# Sequence changes in a minibinder against a lipoprotein

The target is a lipoprotein, or possibly one domain of it: MKSIHLLLITLFFVSAQSYSQVQVDQITYNGRDHYITTTIGYPAPGTYIPTGQKAPSTVLNPDGTGVIQADDLTKTKINWGIECTEEGIPVFKEGFNSASYTFWYRNNGSEAWNYSQFSIHFTKKKMFLMGERVKDYVDYNVQ

The starting binder: MINLKELLRIIKEYNKRHGTKEPSSTKLNLAVFHYFVAKKFKIKLEDFKFKNLEEAIEFVKKYL

Structure prediction before any mutation:
């Protein structure tokens, strides 16, 4: 029995290296399963603020943590991710020189998930989060 | 590992399941890009400028 479990663990390790993928977490919203990832190929982590302003900001960390600042400047710690398939493939909607994604977040300590939008504009070289909060990206189309 | 059959199924799902043979080049390139990123390849979207599915398949074959 233990030898079979060790073999399966060893086979899984080898298979995991062969089928390695980005980290995917499962969440539930309104009784339906969704999958999220923080790794989508864009430099999404960072600080998003309205153009020409210093607040209200949203900070996304690569580890799936972050901070949302409300209009009254109160900061709340969050967990976040971008909706994807079980395999970690982001679900997107094509726009004119742009793409948009479902941005999932929840307050730390809450079980309740909320959603909003993340978008990237390829010609403007800007990423938008939750509407008007913007991050210029260091050109993902250039080394 | 890159799996061509898996990728073709994913492209079909991205492109409304009806237009997988002739997806827009933008949808095709984003779909392939996201698939490679999900498989933890270190790549740039600029490397994905396929005009059609055949070009995408030829690119993917290099990683099988």
């Amino acid at each position: 029995m233990k030898s079979i479990h060790l073999l399966l663990i060893t086979l899984f390790f080898v298979s995991a290296q062969s089928y390695s993928q980005v980290q995917v977490d499962q969440i539930t919203y309104n009784g339906r399963d969704h999958y999220i990832t923080t790794t989508i190929g864009y430099p999404a982590p960072g600080t998003y603020i309205p153009t020409g302003q210093k607040a209200p900001s949203t900070v996304l960390n690569p580890d799936g943590t972050g901070v949302i600042q409300a209009d009254d400047l109160t900061k709340t710690k969050i967990n976040w991710g971008i909706e994807c398939t079980e395999e970690g493939i982001p679900v997107f909607k094509e726009g004119f020189n742009s793409a948009s994604y479902t941005f999932w977040y929840r307050n730390n300590g809450s079980e309740a998930w909320n959603y909003s939008q993340f978008s990237i504009h390829f010609t403007k070289k800007k990423m938008f989060l939750m509407g008007e909060r913007v991050k210029d990206y260091v050109d993902y189309n250039v080394q | 590992m890159i799996n061509l059959k898996e990728l073709l199924r994913i492209i079909k799902e991205y492109n409304k399941r009806h237009g997988t043979k002739e997806p827009s080049s933008t949808k095709l390139n984003l779909a392939v890009f996201h698939y490679f990123v999900a498989k933890k390849f270190k790549i740039k979207l600029e490397d994905f400028k396929f005009k059609n599915l055949e070009e995408a398949i030829e690119f993917v074959k290099k990683y099988l």

All structures and outcomes here are computed rather than measured, with each change judged by how a prediction model scores the interface.

## L30->Y

Binder L30, in helix 2, rests against target F92 and F122. With tyrosine in its place, predicted affinity falls sharply, and the starting binder remains the working design. The mutant cannot be placed reliably on the target. A bulkier ring with a polar tip probably fits poorly beside these phenylalanines.

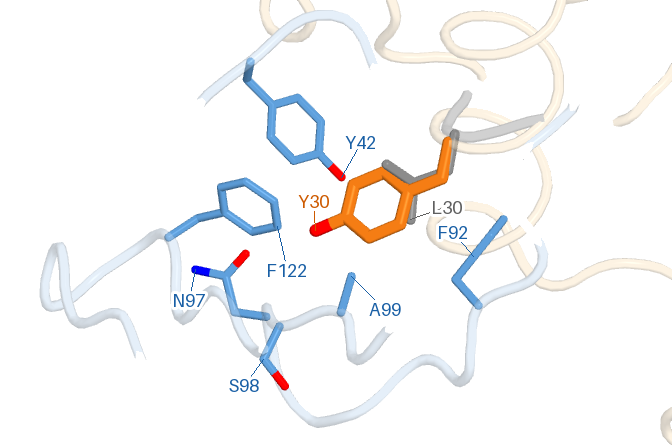
L30->Y near target Y42, F92 and F122, with the old side chain gray, the new one orange and target residues blue. In every panel, a dashed line is a polar contact in that particular model; the text counts only contacts that most of the models share.

## I10->K and K44->I

Binder I10, in helix 1, touches target I89, while loop residue K44 has no consistent partner. The mutant is inferior by the score and is set aside. Its placement is too uncertain to read contacts from. Putting a charge against a hydrophobic side chain may be the cost, though either change could be responsible.

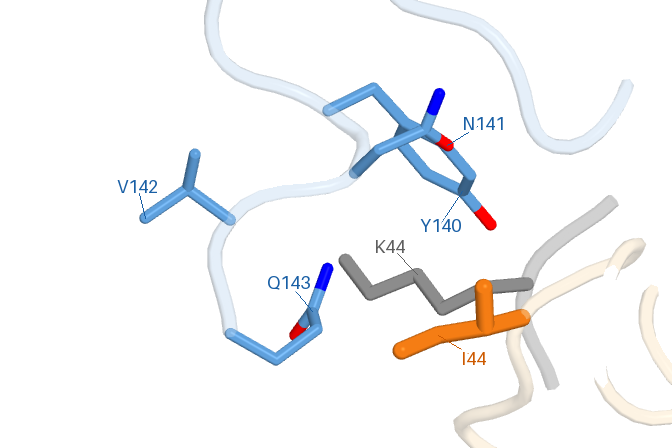
K44->I with target Y140, N141, V142 and Q143.

## K27->A

Binder K27, in helix 2, lies against target E94. Trimming it to alanine raises predicted affinity greatly, and this mutant becomes the working design. A27 only grazes target F92 and E94, but binder A31 now meets F92. Although lysine beside glutamate looks attractive, the long side chain may have kept the helix from settling against the target.

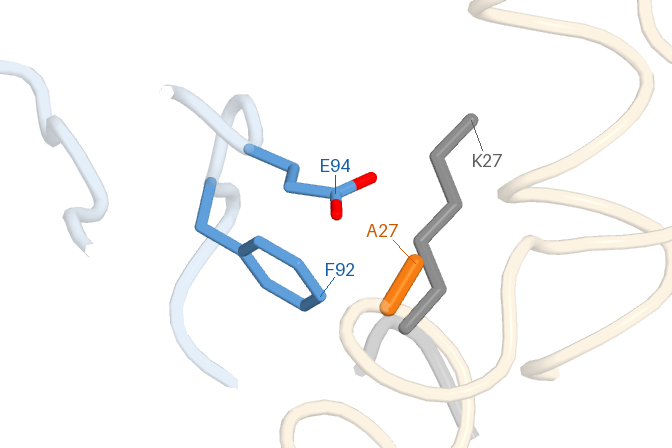
K27->A beside target F92 and E94.

## R9->Y and A38->F

Binder R9, in helix 1, forms a salt bridge with target E87. Binder A38, in helix 2, touches target G88 and shares a backbone hydrogen bond with V22. By the score this mutant is far inferior, so neither change is kept.

The salt bridge and backbone bond disappear, F38 presses on target Q21, V22 and E87 through I89, and binder V37 loses target I40. The ring may wedge the helix away, but the lost charge pair could also matter.

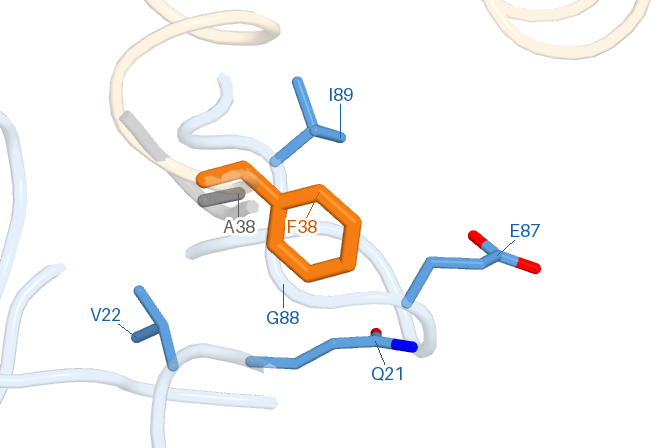
A38->F among target Q21, V22, E87, G88 and I89.

## A27->M and A38->I

Both binder alanines grow: A27, which skims target F92 and E94, and A38, which meets target V22 and G88. Predicted affinity falls steeply, and the alanines stay.

M27 reaches target F92 and I38 reaches I89, but the backbone bond to V22 is gone. Binder A31, V37 and K40 also lose contacts. Added bulk at either site plausibly holds the helix off the surface.

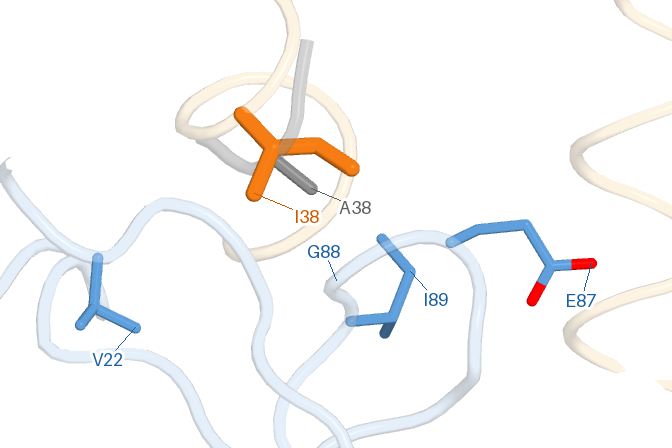
A38->I with target V22, E87, G88 and I89.

## T26->Q and A31->I

In binder helix 2, T26 contacts target E94 and A31 contacts target F92. The mutant is superior by the score, and both changes enter the working design.

Q26 hydrogen-bonds to target E94 and the backbone of G95 and N97, while I31 stays on F92. Glutamine's reach and amide group seem well suited to this polar patch, although the larger hydrophobic side chain at 31 may contribute.

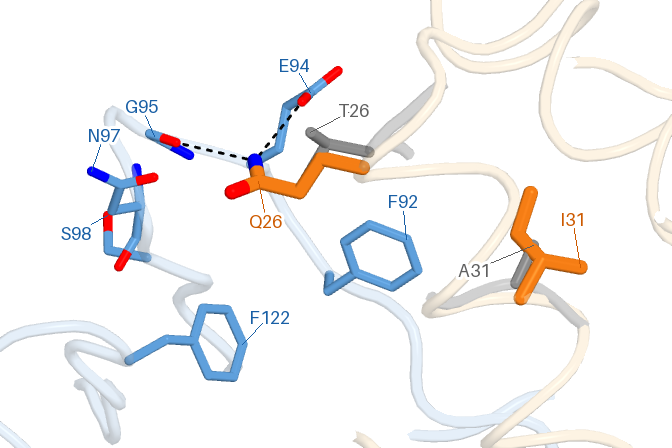
T26->Q and A31->I with target F92, E94, G95 and N97.

## I10->L and R17->Y

In binder helix 1, I10 sits on target I89 and R17 brushes target T85 and V91. Together the changes lower predicted affinity and are dropped.

L10 keeps its partner and Y17 lies against target V91, but binder K42 and K44 lose target Q143 and N141. Binder E6 also replaces E13 near the similarly charged target E87. A shift in the binder's seating may outweigh the new ring contact.

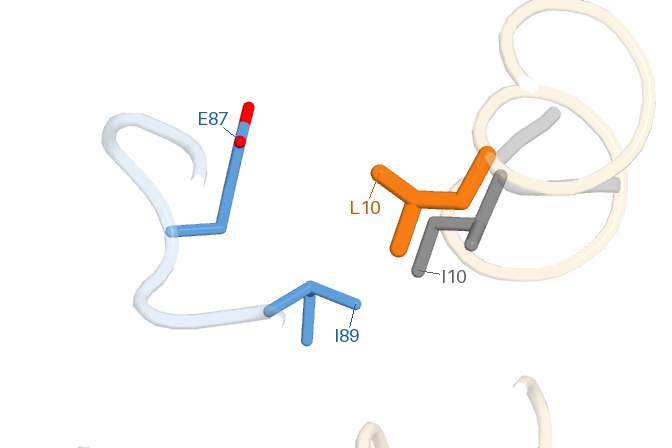
I10->L near target E87 and I89.

## I43->V

Binder I43, in a loop, makes only glancing contact with target V142. Predicted affinity is essentially unchanged with valine, and the working design stays as it is. V43 has no lasting partner. Elsewhere, binder Q26 gains target F122 and binder K42 loses target Q143. The side chain at 43 appears to contribute little.

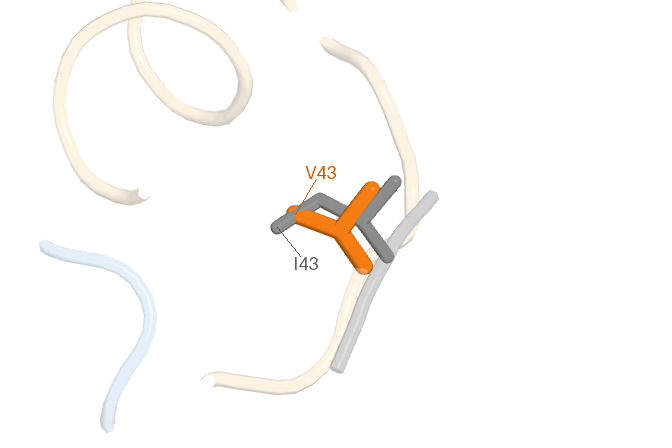
I43->V, with no target residue near enough to be drawn.

## H34->R and K42->E

Binder H34, in helix 2, nestles among target Y42, P90, F92 and Y101, hydrogen-bonding to Y101 and the backbone of I40. Binder K42, in a loop, touches target Q143. The score rates this mutant far inferior, and it is discarded.

No dependable arrangement of the complex emerges. A long, charged arginine probably cannot reproduce histidine's compact fit, though the charge reversal at 42 is not tested separately.

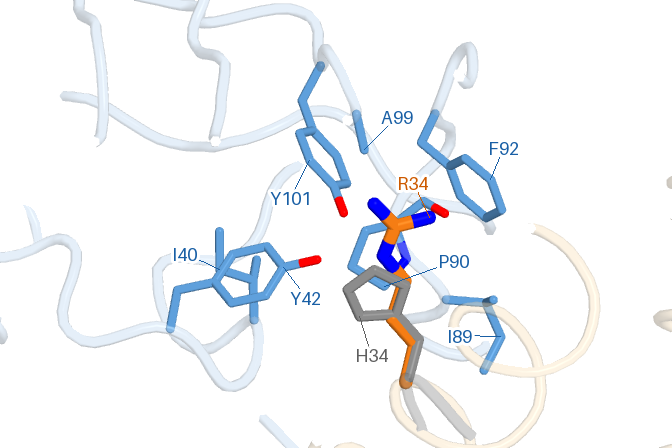
H34->R laid onto the earlier design's pose, with target I40, Y42, P90, F92 and Y101.

## Q26->S and L45->F

Binder Q26 bonds to target E94, G95 and N97, and binder L45, in a loop, leans on target F122. Predicted affinity falls, so both residues are retained. S26 keeps only the bond to E94, while F45 still meets F122. Serine is probably too short to reach the target backbone, but the larger ring at 45 may carry its own cost.

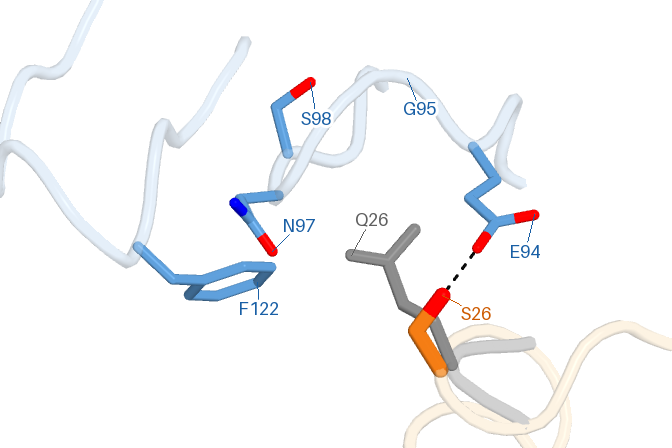
Q26->S with target E94, G95 and N97.

## Q26->S and Y35->G

The same change at binder Q26 now comes with removal of the Y35 side chain, which lies in helix 2 against target I89. This mutant is far inferior by the score and is not kept.

S26 again bonds only to target E94, G35 hardly reaches I89, and binder K42 and K44 lose their contacts. The steeper fall than with the previous mutant suggests that Y35 matters. Glycine both removes packing surface and tends to destabilize helices.

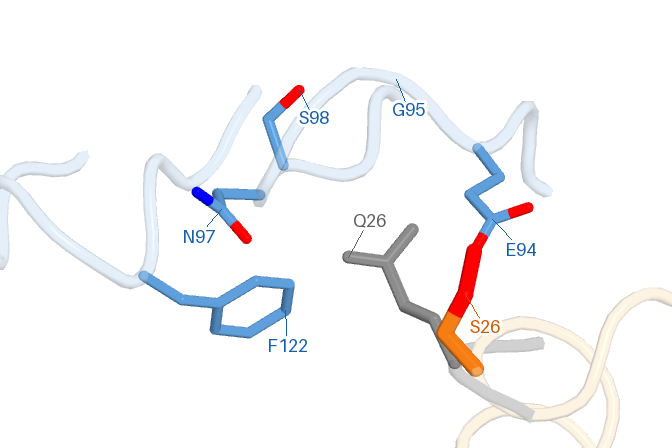
Q26->S beside target E94, G95, N97, S98 and F122.

## I10->V

Binder I10, the partner of target I89, is shortened by one carbon. The mutant scores about level with the working design, which keeps isoleucine. V10 still contacts I89, so a smaller branched hydrophobic residue seems sufficient.

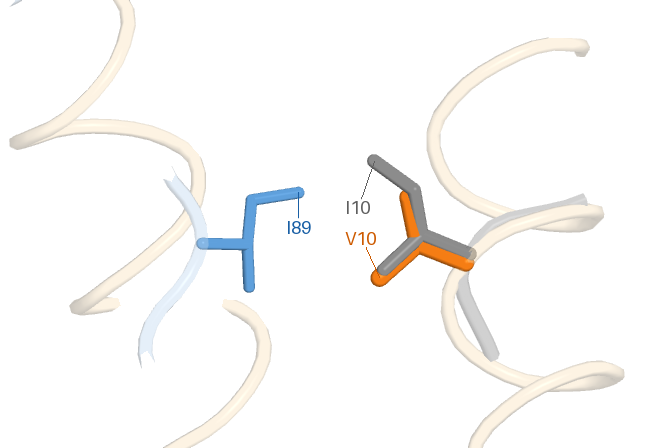
I10->V next to target I89.

## I31->V and K39->Q

In binder helix 2, I31 rests on target F92 and K39 lightly touches target S20 and Q21. Predicted affinity holds steady, and neither change is adopted. Both new residues keep the old contacts, although binder K42 and K44 lose theirs. Valine seems to cover F92 adequately, and those loop contacts may be dispensable.

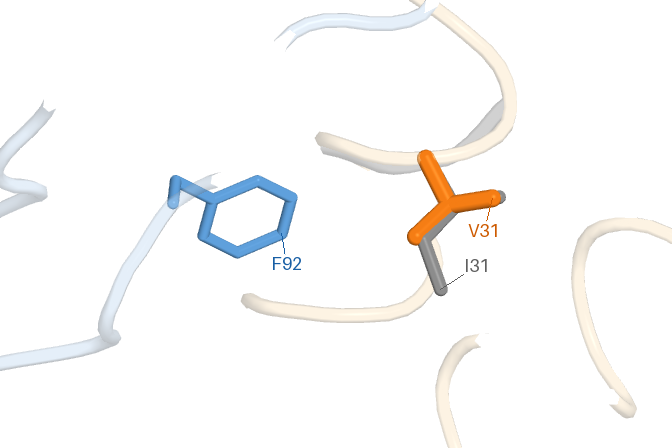
I31->V beside target F92.

## L30->I and I43->V

Binder L30 contacts target F92 and F122, while binder I43 grazes target V142. Predicted affinity rises, and the working design takes both changes.

I30 touches the same phenylalanines, and V43 has no regular partner. Since I43->V alone is neutral, the gain probably comes from position 30. Isoleucine's shape may fit better, but the contacts themselves do not explain the difference.

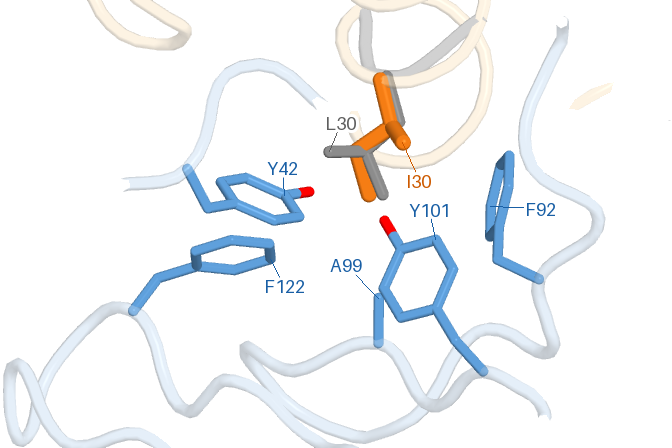
L30->I among target Y42, F92, A99, Y101 and F122.

## Q26->L and H34->R

Binder Q26 hydrogen-bonds to target E94, G95 and N97, and binder H34 to target I40 and Y101. Replacing both brings a large fall in predicted affinity, and the mutant is dropped.

Its position on the target is uncertain. Leucine's side chain cannot make glutamine's hydrogen bonds, and both mutants carrying R34 fare badly, which casts suspicion on arginine without isolating it.

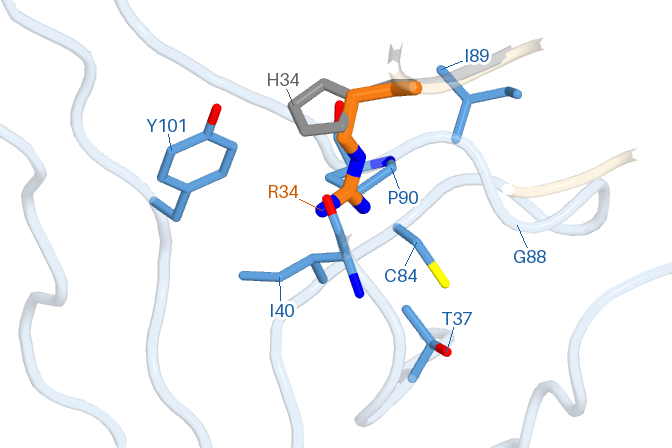
H34->R superimposed on the earlier design's pose, with target I40, I89, P90 and Y101.

## H18->I and H34->W

Binder H18, in helix 1, hydrogen-bonds to the backbone of target F92, while binder H34 occupies its site by target I40 and Y101. By the score the mutant is greatly inferior, so both histidines stay.

I18 scarcely reaches F92, and W34 touches target I40 and P90 without histidine's hydrogen bonds. Binder A38 loses its bond to target V22, and binder K40 loses S20 and Q21. Tryptophan may be too large for the site, with the lost bond at 18 possibly adding to the cost.

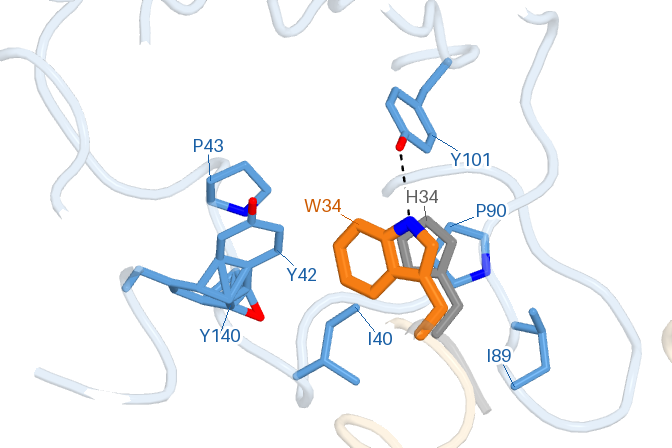
H34->W among target I40, Y42, P90 and Y101.

## H18->L and S24->W

Binder H18 bonds to the backbone of target F92, and binder S24, in a loop, bonds to target E94. Predicted affinity falls, leaving the working design unchanged.

Neither new residue holds a contact. The backbone of binder A27 gains a bond to E94, but Q26 loses its bonds to target E94, G95 and N97. Losing these polar interactions is a likely cause, though the two changes cannot be separated.

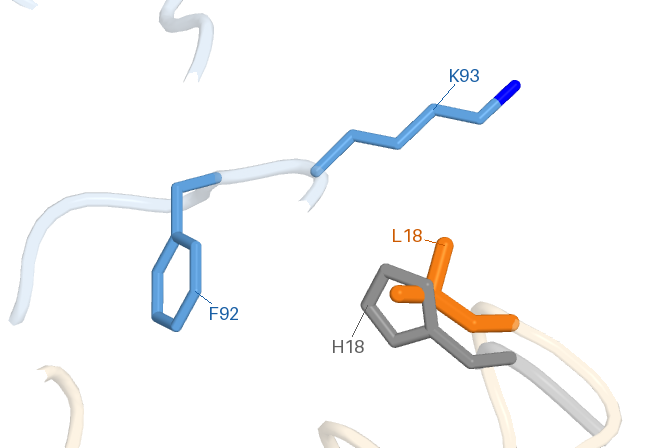
H18->L near target F92 and K93.

## What this target wants from a binder

The best design carries T26->Q, K27->A, L30->I, A31->I and I43->V. It is far superior to the start by the score, and its interface is predicted with confidence.

Its sequence: MINLKELLRIIKEYNKRHGTKEPSSQALNIIVFHYFVAKKFKVKLEDFKFKNLEEAIEFVKKYL

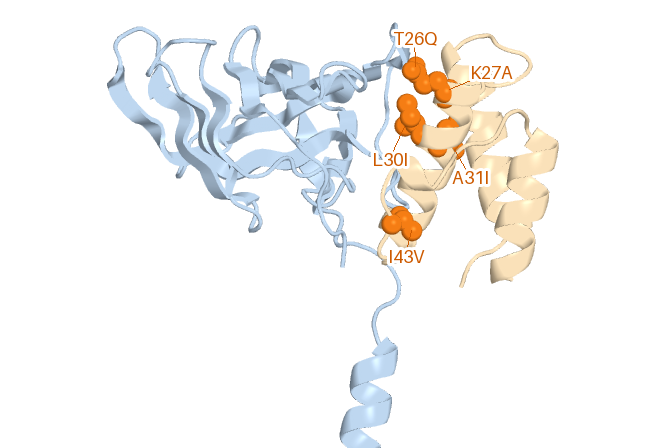
The whole final complex, with the target pale blue, the binder pale orange and side chains that differ from the start as orange spheres.

The predictions favor an interface carried by binder helix 2, with medium-sized hydrophobic residues facing the target's aromatic rings. Isoleucine is preferred at binder position 30, against target F92 and F122, and isoleucine or valine serves at 31. Target I89 is well covered by tyrosine at binder position 35 and isoleucine or valine at 10.

Around this packing, the predictions favor specific hydrogen bonds: binder H34 to target I40 and Y101, binder Q26 to target E94, G95 and N97, and probably those of binder H18 and S24. Alanine is preferred at binder positions 27 and 38, apparently because the helix needs to approach closely there. Positions 39 and 43 tolerate the modest changes tried.

The clearest things to avoid in the binder are tyrosine at 30 and lysine at 27. Paired changes also argue, less directly, against bulk at 38, arginine or tryptophan at 34, glycine at 35, lysine at 10, and short or nonpolar side chains at 26.